Client: The target is an LXG domain-containing protein from Listeria, possibly just one domain of it. Its largely helical surface mixes greasy and charged side chains. How does a nanobody cover the first kind without stranding the second away from water?

Target: MPRIEIGEVRYFVEQFLRESKRLRDAMRDYRKAVAKLLVDDEIKGEFVDSAKSYYETVHYPIVDTTIECLSEADRILKKYVQDFESQVDDAF

Starting nanobody: QVQLVESGGGLVQPRGSLRLSCAASGFAVYYAIVSWYRQAPGKEREMVSTIVVSENVSNYSDSVKGRFTISRDNAKNTVYLHMNSLKPEDTAVYYCNAKYKNANPWGQGTQVTVSS

In silico complex, binder last:
Amino acid sequence: MPRIEIGEVRYFVEQFLRESKRLRDAMRDYRKAVAKLLVDDEIKGEFVDSAKSYYETVHYPIVDTTIECLSEADRILKKYVQDFESQVDDAF
Amino acid sequence: QVQLVESGGGLVQPRGSLRLSCAASGFAVYYAIVSWYRQAPGKEREMVSTIVVSENVSNYSDSVKGRFTISRDNAKNTVYLHMNSLKPEDTAVYYCNAKYKNANPWGQGTQVTVSS
């Protein structure tokens, strides 16, 4: 069974945290932009009403859940690294 | 069952202030688009303000811009309309409305009267 190195674990976690933050930030920017469009009273019509309904029922729940999942994954990975480092220190 | 209940209306002098509340039950207001409307006697219902609650992004009709502020309190599941610099023209029944999934509930309304 291959041996896992702490340096490889740290590198993976650092890459994940960086990409997770990029994605969450992009999703928040997109969500805010869509919200500004939804409140714009100058844009009207059946197409706009359908887009508002899609945002409310499908798009927003998916985006918000994704942001929350990424944030929780970040927390779990940070804790995993902390616990792993503590076990390595104790063994030495 | 989803419901909205407005409160906070009353009689106020010109240039006075009021805060209206729209309390939601049966759903989380966080996921809704909430609007305030008003209807004066003999007139059609008109939009006053709208908020996408989750993003705290809002807009106002030209007649109330700079005087009214819409806000939310997710912990209380409530949306507010803060009305300042009130004018006799603001006299109306104020209604809140929410768009939440397939539901589009309306409150029963709260009377706001600005004495001349």

Consultant: That is the problem, and the starting design has no reliable placement on the target. All structures and binding effects here are computed predictions, with none measured in a laboratory. Numbering runs sequentially along each chain, without an antibody scheme. Mutations are always in the binder, and each variant is built on, and compared with, the best design so far.

Client: Suppose someone swaps in E55Q, V57P and S58Y in CDR2, with K99Y in CDR3. Is that an upgrade?

Consultant: No, a predicted downgrade. Two charges go and two aromatic rings arrive, but neither design settles on the target, so contacts cannot explain it.

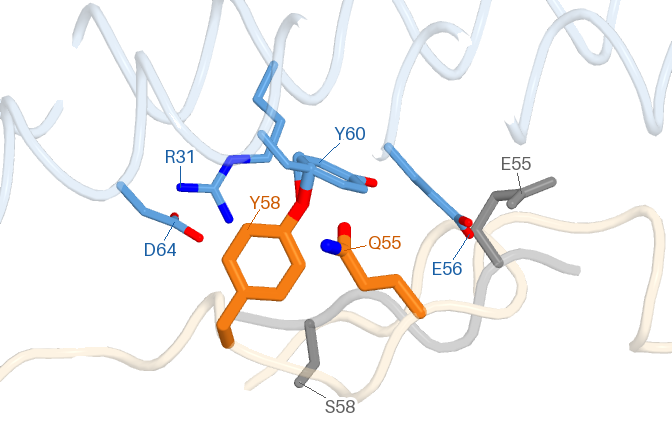
Binder mutations E55Q and S58Y near target R31, E56 and Y60, with old side chains gray, new ones orange and target residues blue. Dashes in these pictures mark polar contacts in a single prediction; the text counts only contacts that most of the models share.

Client: Summarise the consequence of E55Y, V57T, S58E and N59I.

Consultant: Reduced binding, as modelled. This moves a negative charge along CDR2, and the placement stays uncertain.

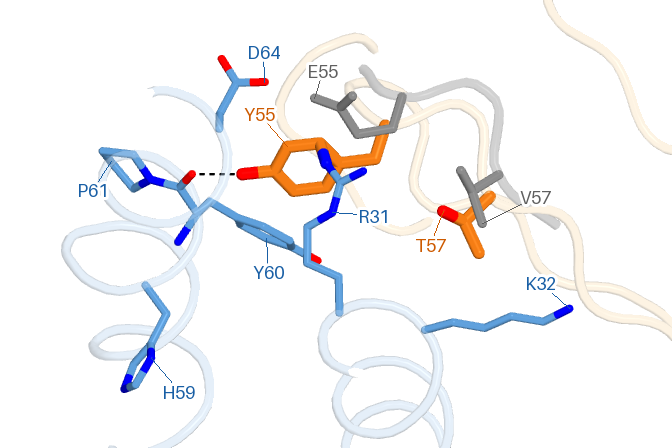
E55Y and V57T near target R31, K32 and Y60.

Client: What do you anticipate from S54D with V57L?

Consultant: A predicted decline. CDR2 gains an acid and a longer hydrophobic side chain, but no dependable interface.

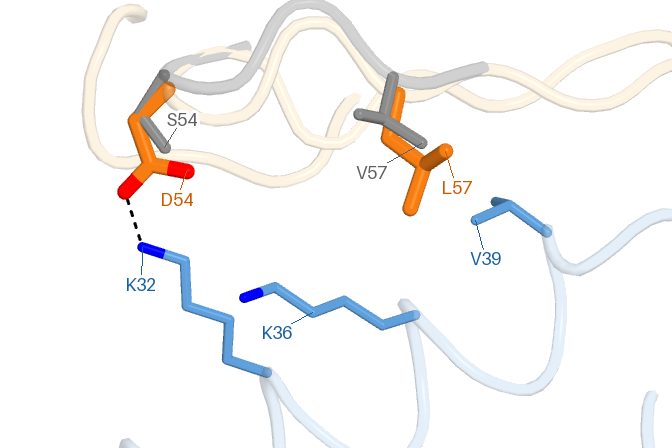
V57L and S54D near target K32, K36 and V39.

Client: Gain, loss or no change from E55K?

Consultant: A computed loss. The mutation reverses a CDR2 charge, with no trustworthy contacts to show why that matters.

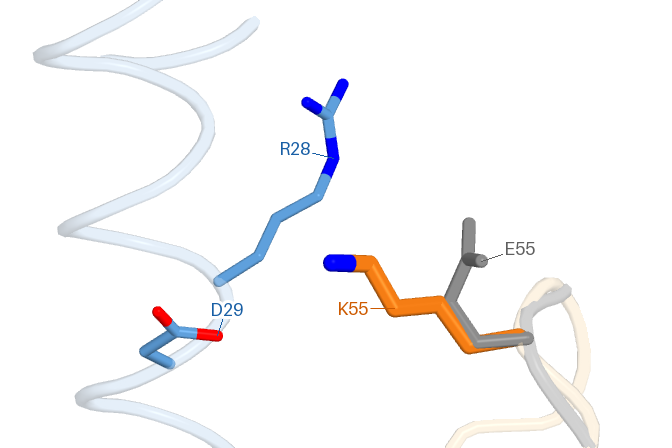
E55K near target R28 and D29.

Client: Would E55R be an upgrade?

Consultant: No, a predicted downgrade, again without a settled pose. Both positive replacements trail glutamate, suggesting that positive charge is unwelcome here.

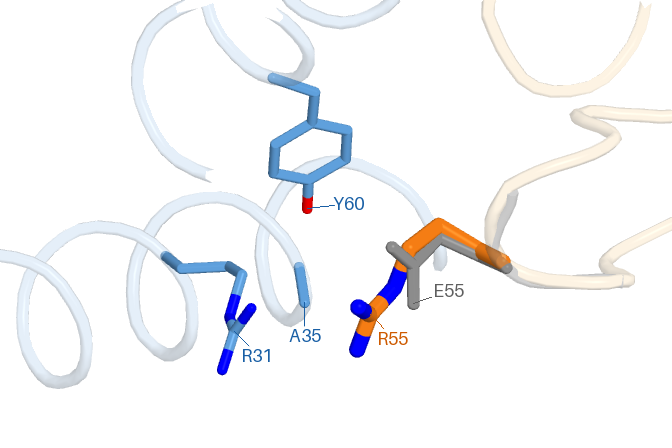
E55R near target R31, A35 and Y60.

Client: Summarise Y30L and I33L in CDR1, together with S54V and V57W.

Consultant: Reduced binding is expected. All the new side chains are hydrophobic, yet the nanobody still finds no convincing place to sit. The starting design stays.

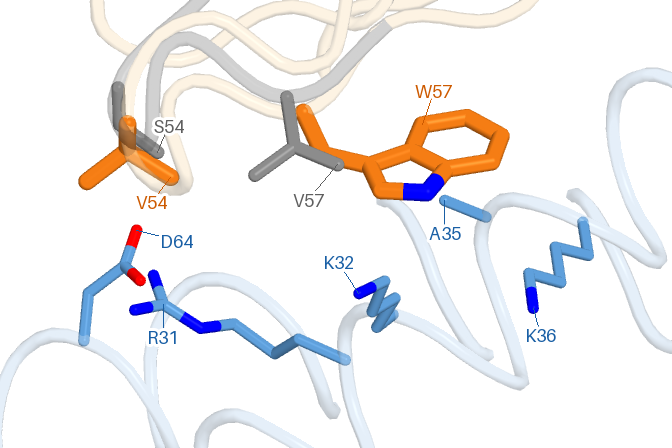
V57W and S54V near target K32, A35 and K36.

Client: What do you anticipate from V52I in CDR2 with K101T in CDR3?

Consultant: A predicted improvement, and both are carried forward. A credible pose appears, with binder I52 nestled against target A35, L38, V39 and Y55, and binder T101 making a backbone hydrogen bond with target K52. Isoleucine's extra carbon may fill that hydrophobic patch better, and removing a lysine may ease repulsion near target K52. Because they arrive together, neither can take the credit.

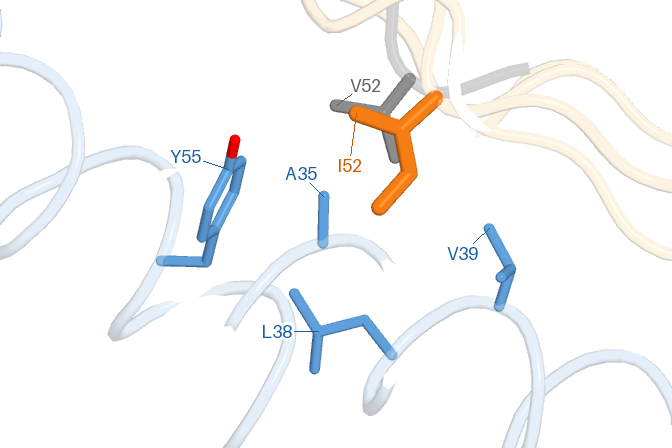
V52I against target A35, L38, V39 and Y55.

Client: Gain, loss or no change from Y30L, S54K, V57F and T101L?

Consultant: A large predicted loss, and the pose becomes unreliable. Beforehand, binder Y30 hydrogen-bonds to target Y60, binder S54 rests on that same ring, and binder V57 lies against target A35, K36 and V39. Bulkier residues at 54 and 57 may fit poorly, but the causes cannot be separated.

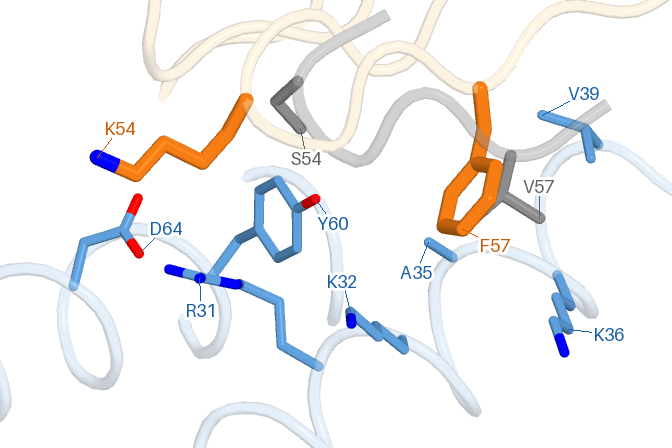
V57F and S54K near target A35, K36, V39 and Y60.

Client: Suppose we swap in Y30G and V57E. An upgrade?

Consultant: No, a steep downgrade in the prediction, with no stable placement. Glycine cannot make the tyrosine's hydrogen bond. Glutamate brings charge to where valine covers target A35 and V39, which could be costly despite target K36 nearby.

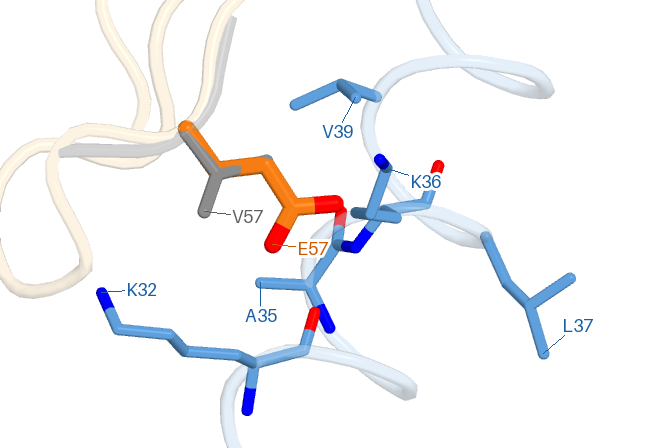
V57E overlaid near target A35, K36 and V39.

Client: Summarise T50S, I52Q and S54F in CDR2, plus T101W.

Consultant: Greatly reduced binding, as computed, and no defined interface. Binder T50 loses a methyl group where it meets target V39, E42 and I43, while binder I52 turns polar on its greasy patch. Either could weaken packing, and the two new rings might also crowd the site.

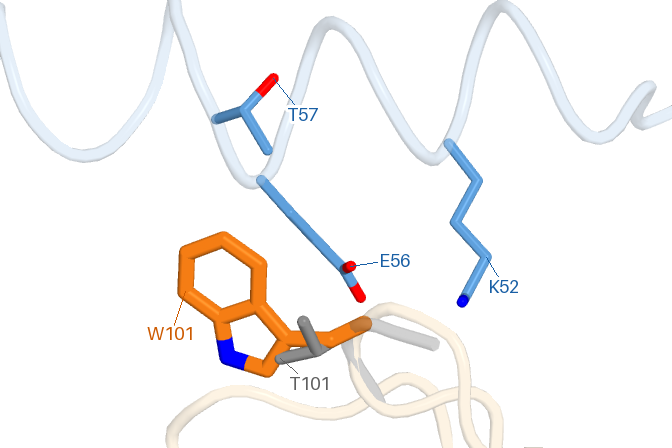
T101W overlaid near target K52, E56 and T57.

Client: What would you anticipate from T50K alone?

Consultant: A sharp predicted decline, with the pose lost. Compact threonine fits against target V39, E42 and I43. Lysine might seem a good partner for E42, but it is probably too long, and too charged for the hydrophobic neighbours.

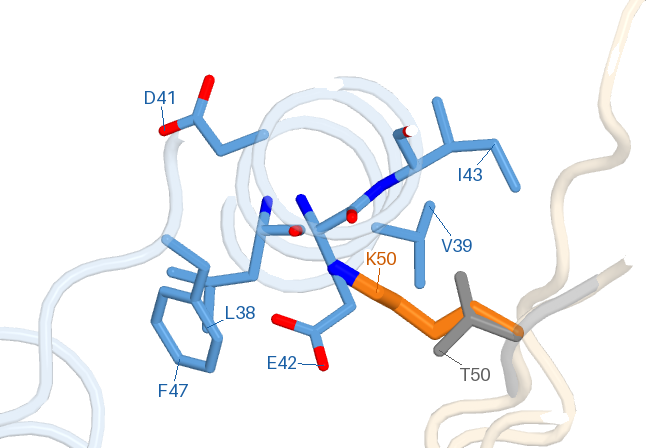
T50K overlaid near target V39, E42 and I43.

Client: Gain, loss or no change from K99Y alone?

Consultant: A large predicted gain, so it joins the best design so far. The lysine forms a salt bridge with target E42 but also lies against the like-charged target K52. Tyrosine gives up that bridge, spreads across target D49, K52, S53 and E56, and hydrogen-bonds to the backbone of D49. Elsewhere, binder I33 reaches target K52, and binder E55 meets target Y60 as binder Y31 leaves it.

A broad ring with a polar tip seems to suit this surface better than a positive charge. K99Y also appeared in the first variant, which fared worse, so a losing combination can conceal a useful mutation.

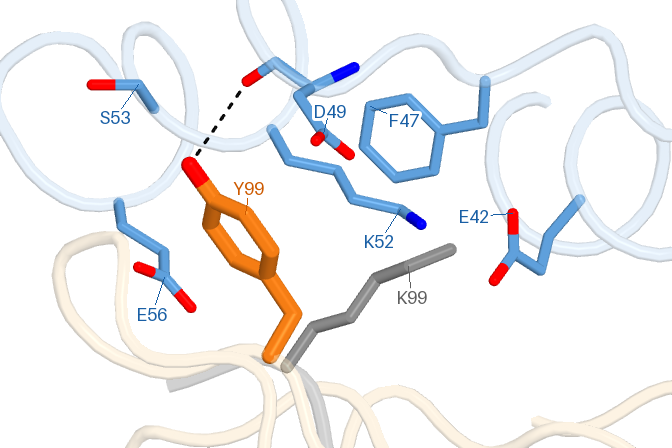
K99Y among target E42, D49, K52, S53 and E56.

Client: Suppose someone swaps in Y30I and Y99I. Is that an upgrade?

Consultant: No, a major predicted downgrade, leaving the placement doubtful. Isoleucine has neither ring nor hydroxyl, so it cannot reproduce the tyrosines' hydrogen bonds to target Y60 and D49. Hydrophobicity alone may be insufficient at 99, though the paired change leaves that open.

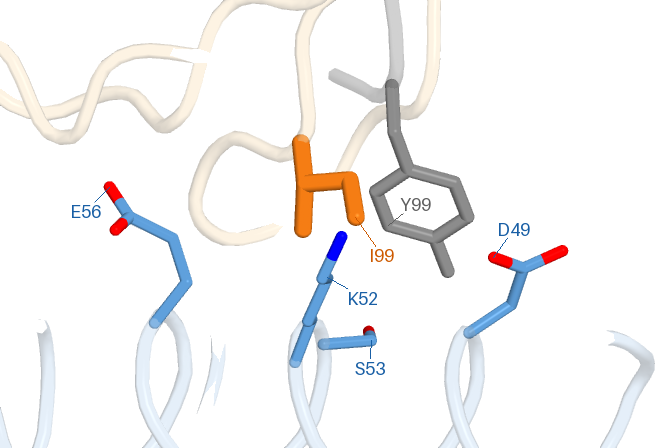
Y99I near target D49, K52, S53 and E56.

Client: Summarise I33L with S35G, both in CDR1.

Consultant: Much reduced binding is expected, with no firm pose. Binder I33 sits against target F47 and K52, and leucine branches differently. Glycine removes the hydroxyl that binder S35 offers target E42, and may loosen the backbone. Either could be responsible.

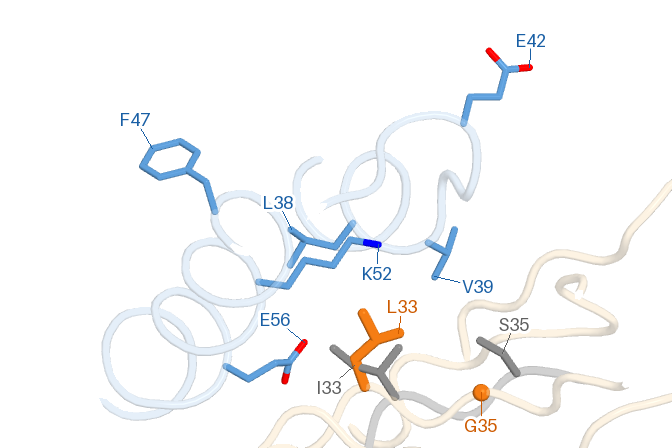
I33L and S35G near target E42, F47 and K52.

Client: What do you anticipate from S35D with Y99R, Y100R and N102M in CDR3?

Consultant: A severe predicted decline, and the pose dissolves. Aspartate puts an acid where serine bonds to target E42, and arginine at 99 returns positive charge beside target K52. Both could cause repulsion. Binder Y100 and N102 only graze the target beforehand.

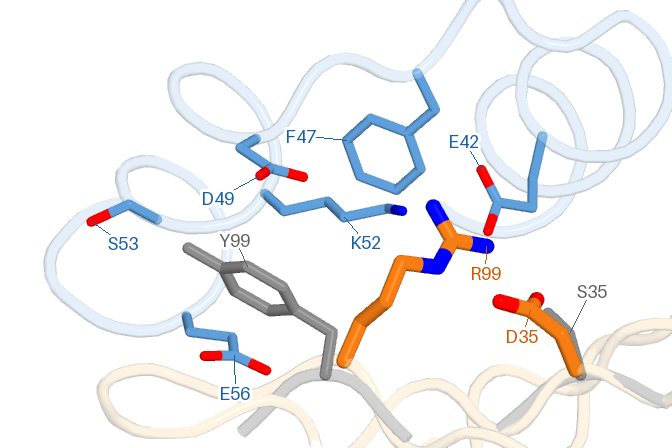
Y99R and S35D overlaid near target E42, D49 and K52.

Client: Gain, loss or no change from Y30S, I33M, S58E and N59S?

Consultant: A heavy computed loss, without a reliable interface. Binder N59 lies on target V39 and I43 and hydrogen-bonds to target D40, which serine may be too short to manage. Binder S58 only brushes target V39. The CDR1 mutations also alter residues touching target Y60, F47 and K52, so the blame is unclear.

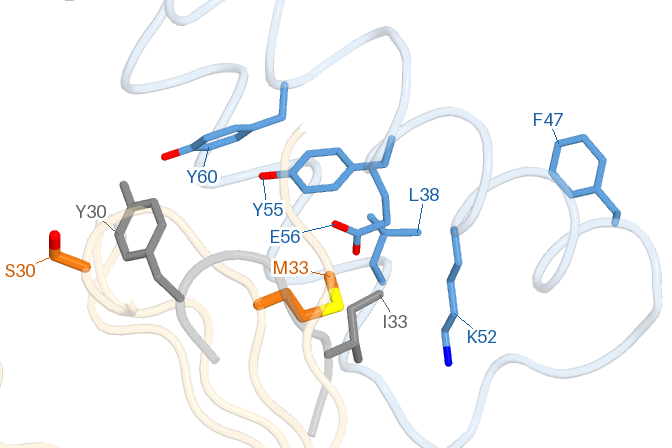
I33M and Y30S near target F47, K52 and Y60.

Client: Would I33Q, T50V, E55M and T101I be an upgrade?

Consultant: No, a large predicted downgrade, although a pose survives. Binder M55 still touches target R31 but lacks glutamate's salt bridge to it. Binder Q33 leaves target F47 and hydrogen-bonds to target E42, which binder V50 and S35 no longer engage. Binder I101 loses the threonine's backbone hydrogen bond, by now made with target E56.

Binder I52 also slips off target Y55, and binder Y30 loses its bond to target Y60. New hydrogen bonds, including one from binder S54 to target R31, apparently fail to compensate.

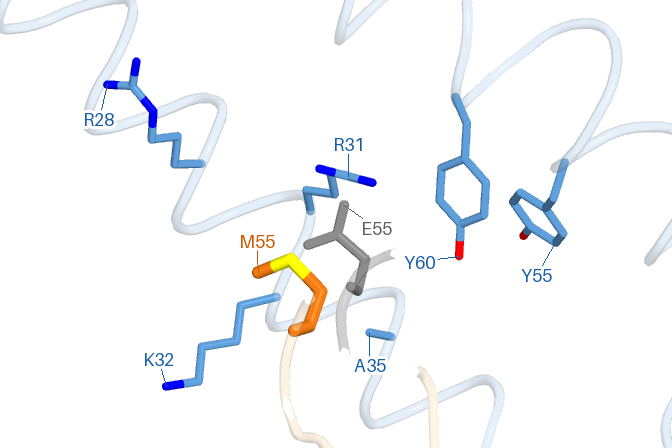
E55M near target R31, K32 and A35.

Client: Summarise Y31K in CDR1 with V53T, S54M and N56D in CDR2.

Consultant: Enhanced binding is predicted, and all are kept. Binder S54 touches only target Y60, whereas flexible methionine lies against both target Y55 and Y60. That is a plausible cause, though not isolated: binder K31, T53 and D56 make no steady contact. Binder E55 now hydrogen-bonds to target Y60 in place of binder Y30, so that tyrosine's bond appears dispensable.

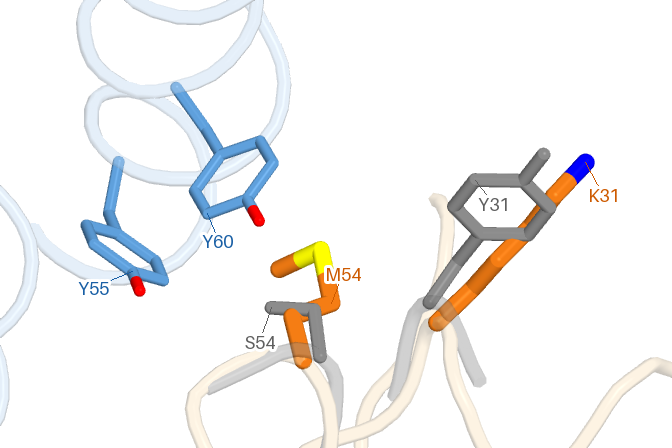
S54M and Y31K with target Y55 and Y60.

Client: Which design is best overall?

Consultant: This last one, carrying Y31K, V52I, V53T, S54M, N56D, K99Y and K101T. Its predicted binding is far better than the start's, with moderate confidence in the interface.

Final nanobody: QVQLVESGGGLVQPRGSLRLSCAASGFAVYKAIVSWYRQAPGKEREMVSTIITMEDVSNYSDSVKGRFTISRDNAKNTVYLHMNSLKPEDTAVYYCNAYYTNANPWGQGTQVTVSS

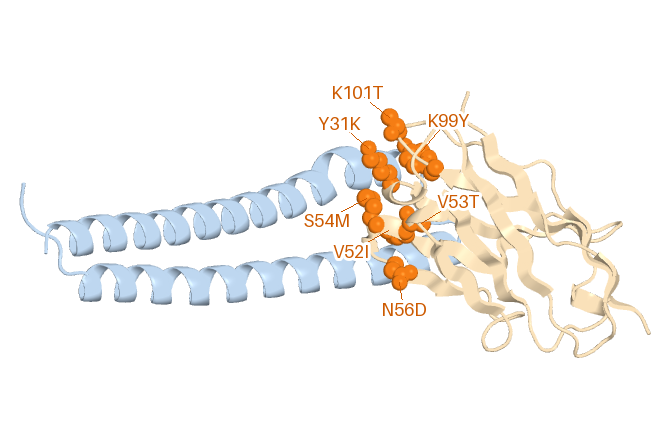
The whole final complex, with the target pale blue, the binder pale orange and side chains differing from the start as orange spheres.

Client: So what does this target want from a binder?

Consultant: The predictions favor a hydrophobic centre with matched polar edges. Binder I52 and V57 cover the patch around target A35 and V39, while compact T50, N59 and framework M47 extend coverage to target I43. Binder M54 lies on the target's tyrosines, and binder I33 on target F47.

At the edges, they favor binder glutamate 55 for target R31, serine 35 for target E42, threonine 101 for target E56, and tyrosine 99 across target D49, K52 and S53.

They argue against lysine at binder 50 and positive charge at 55 or 99. More tentatively, since the evidence comes from combined mutations, avoid an acid at 35, a polar residue at 52, and charge or extra bulk at 57.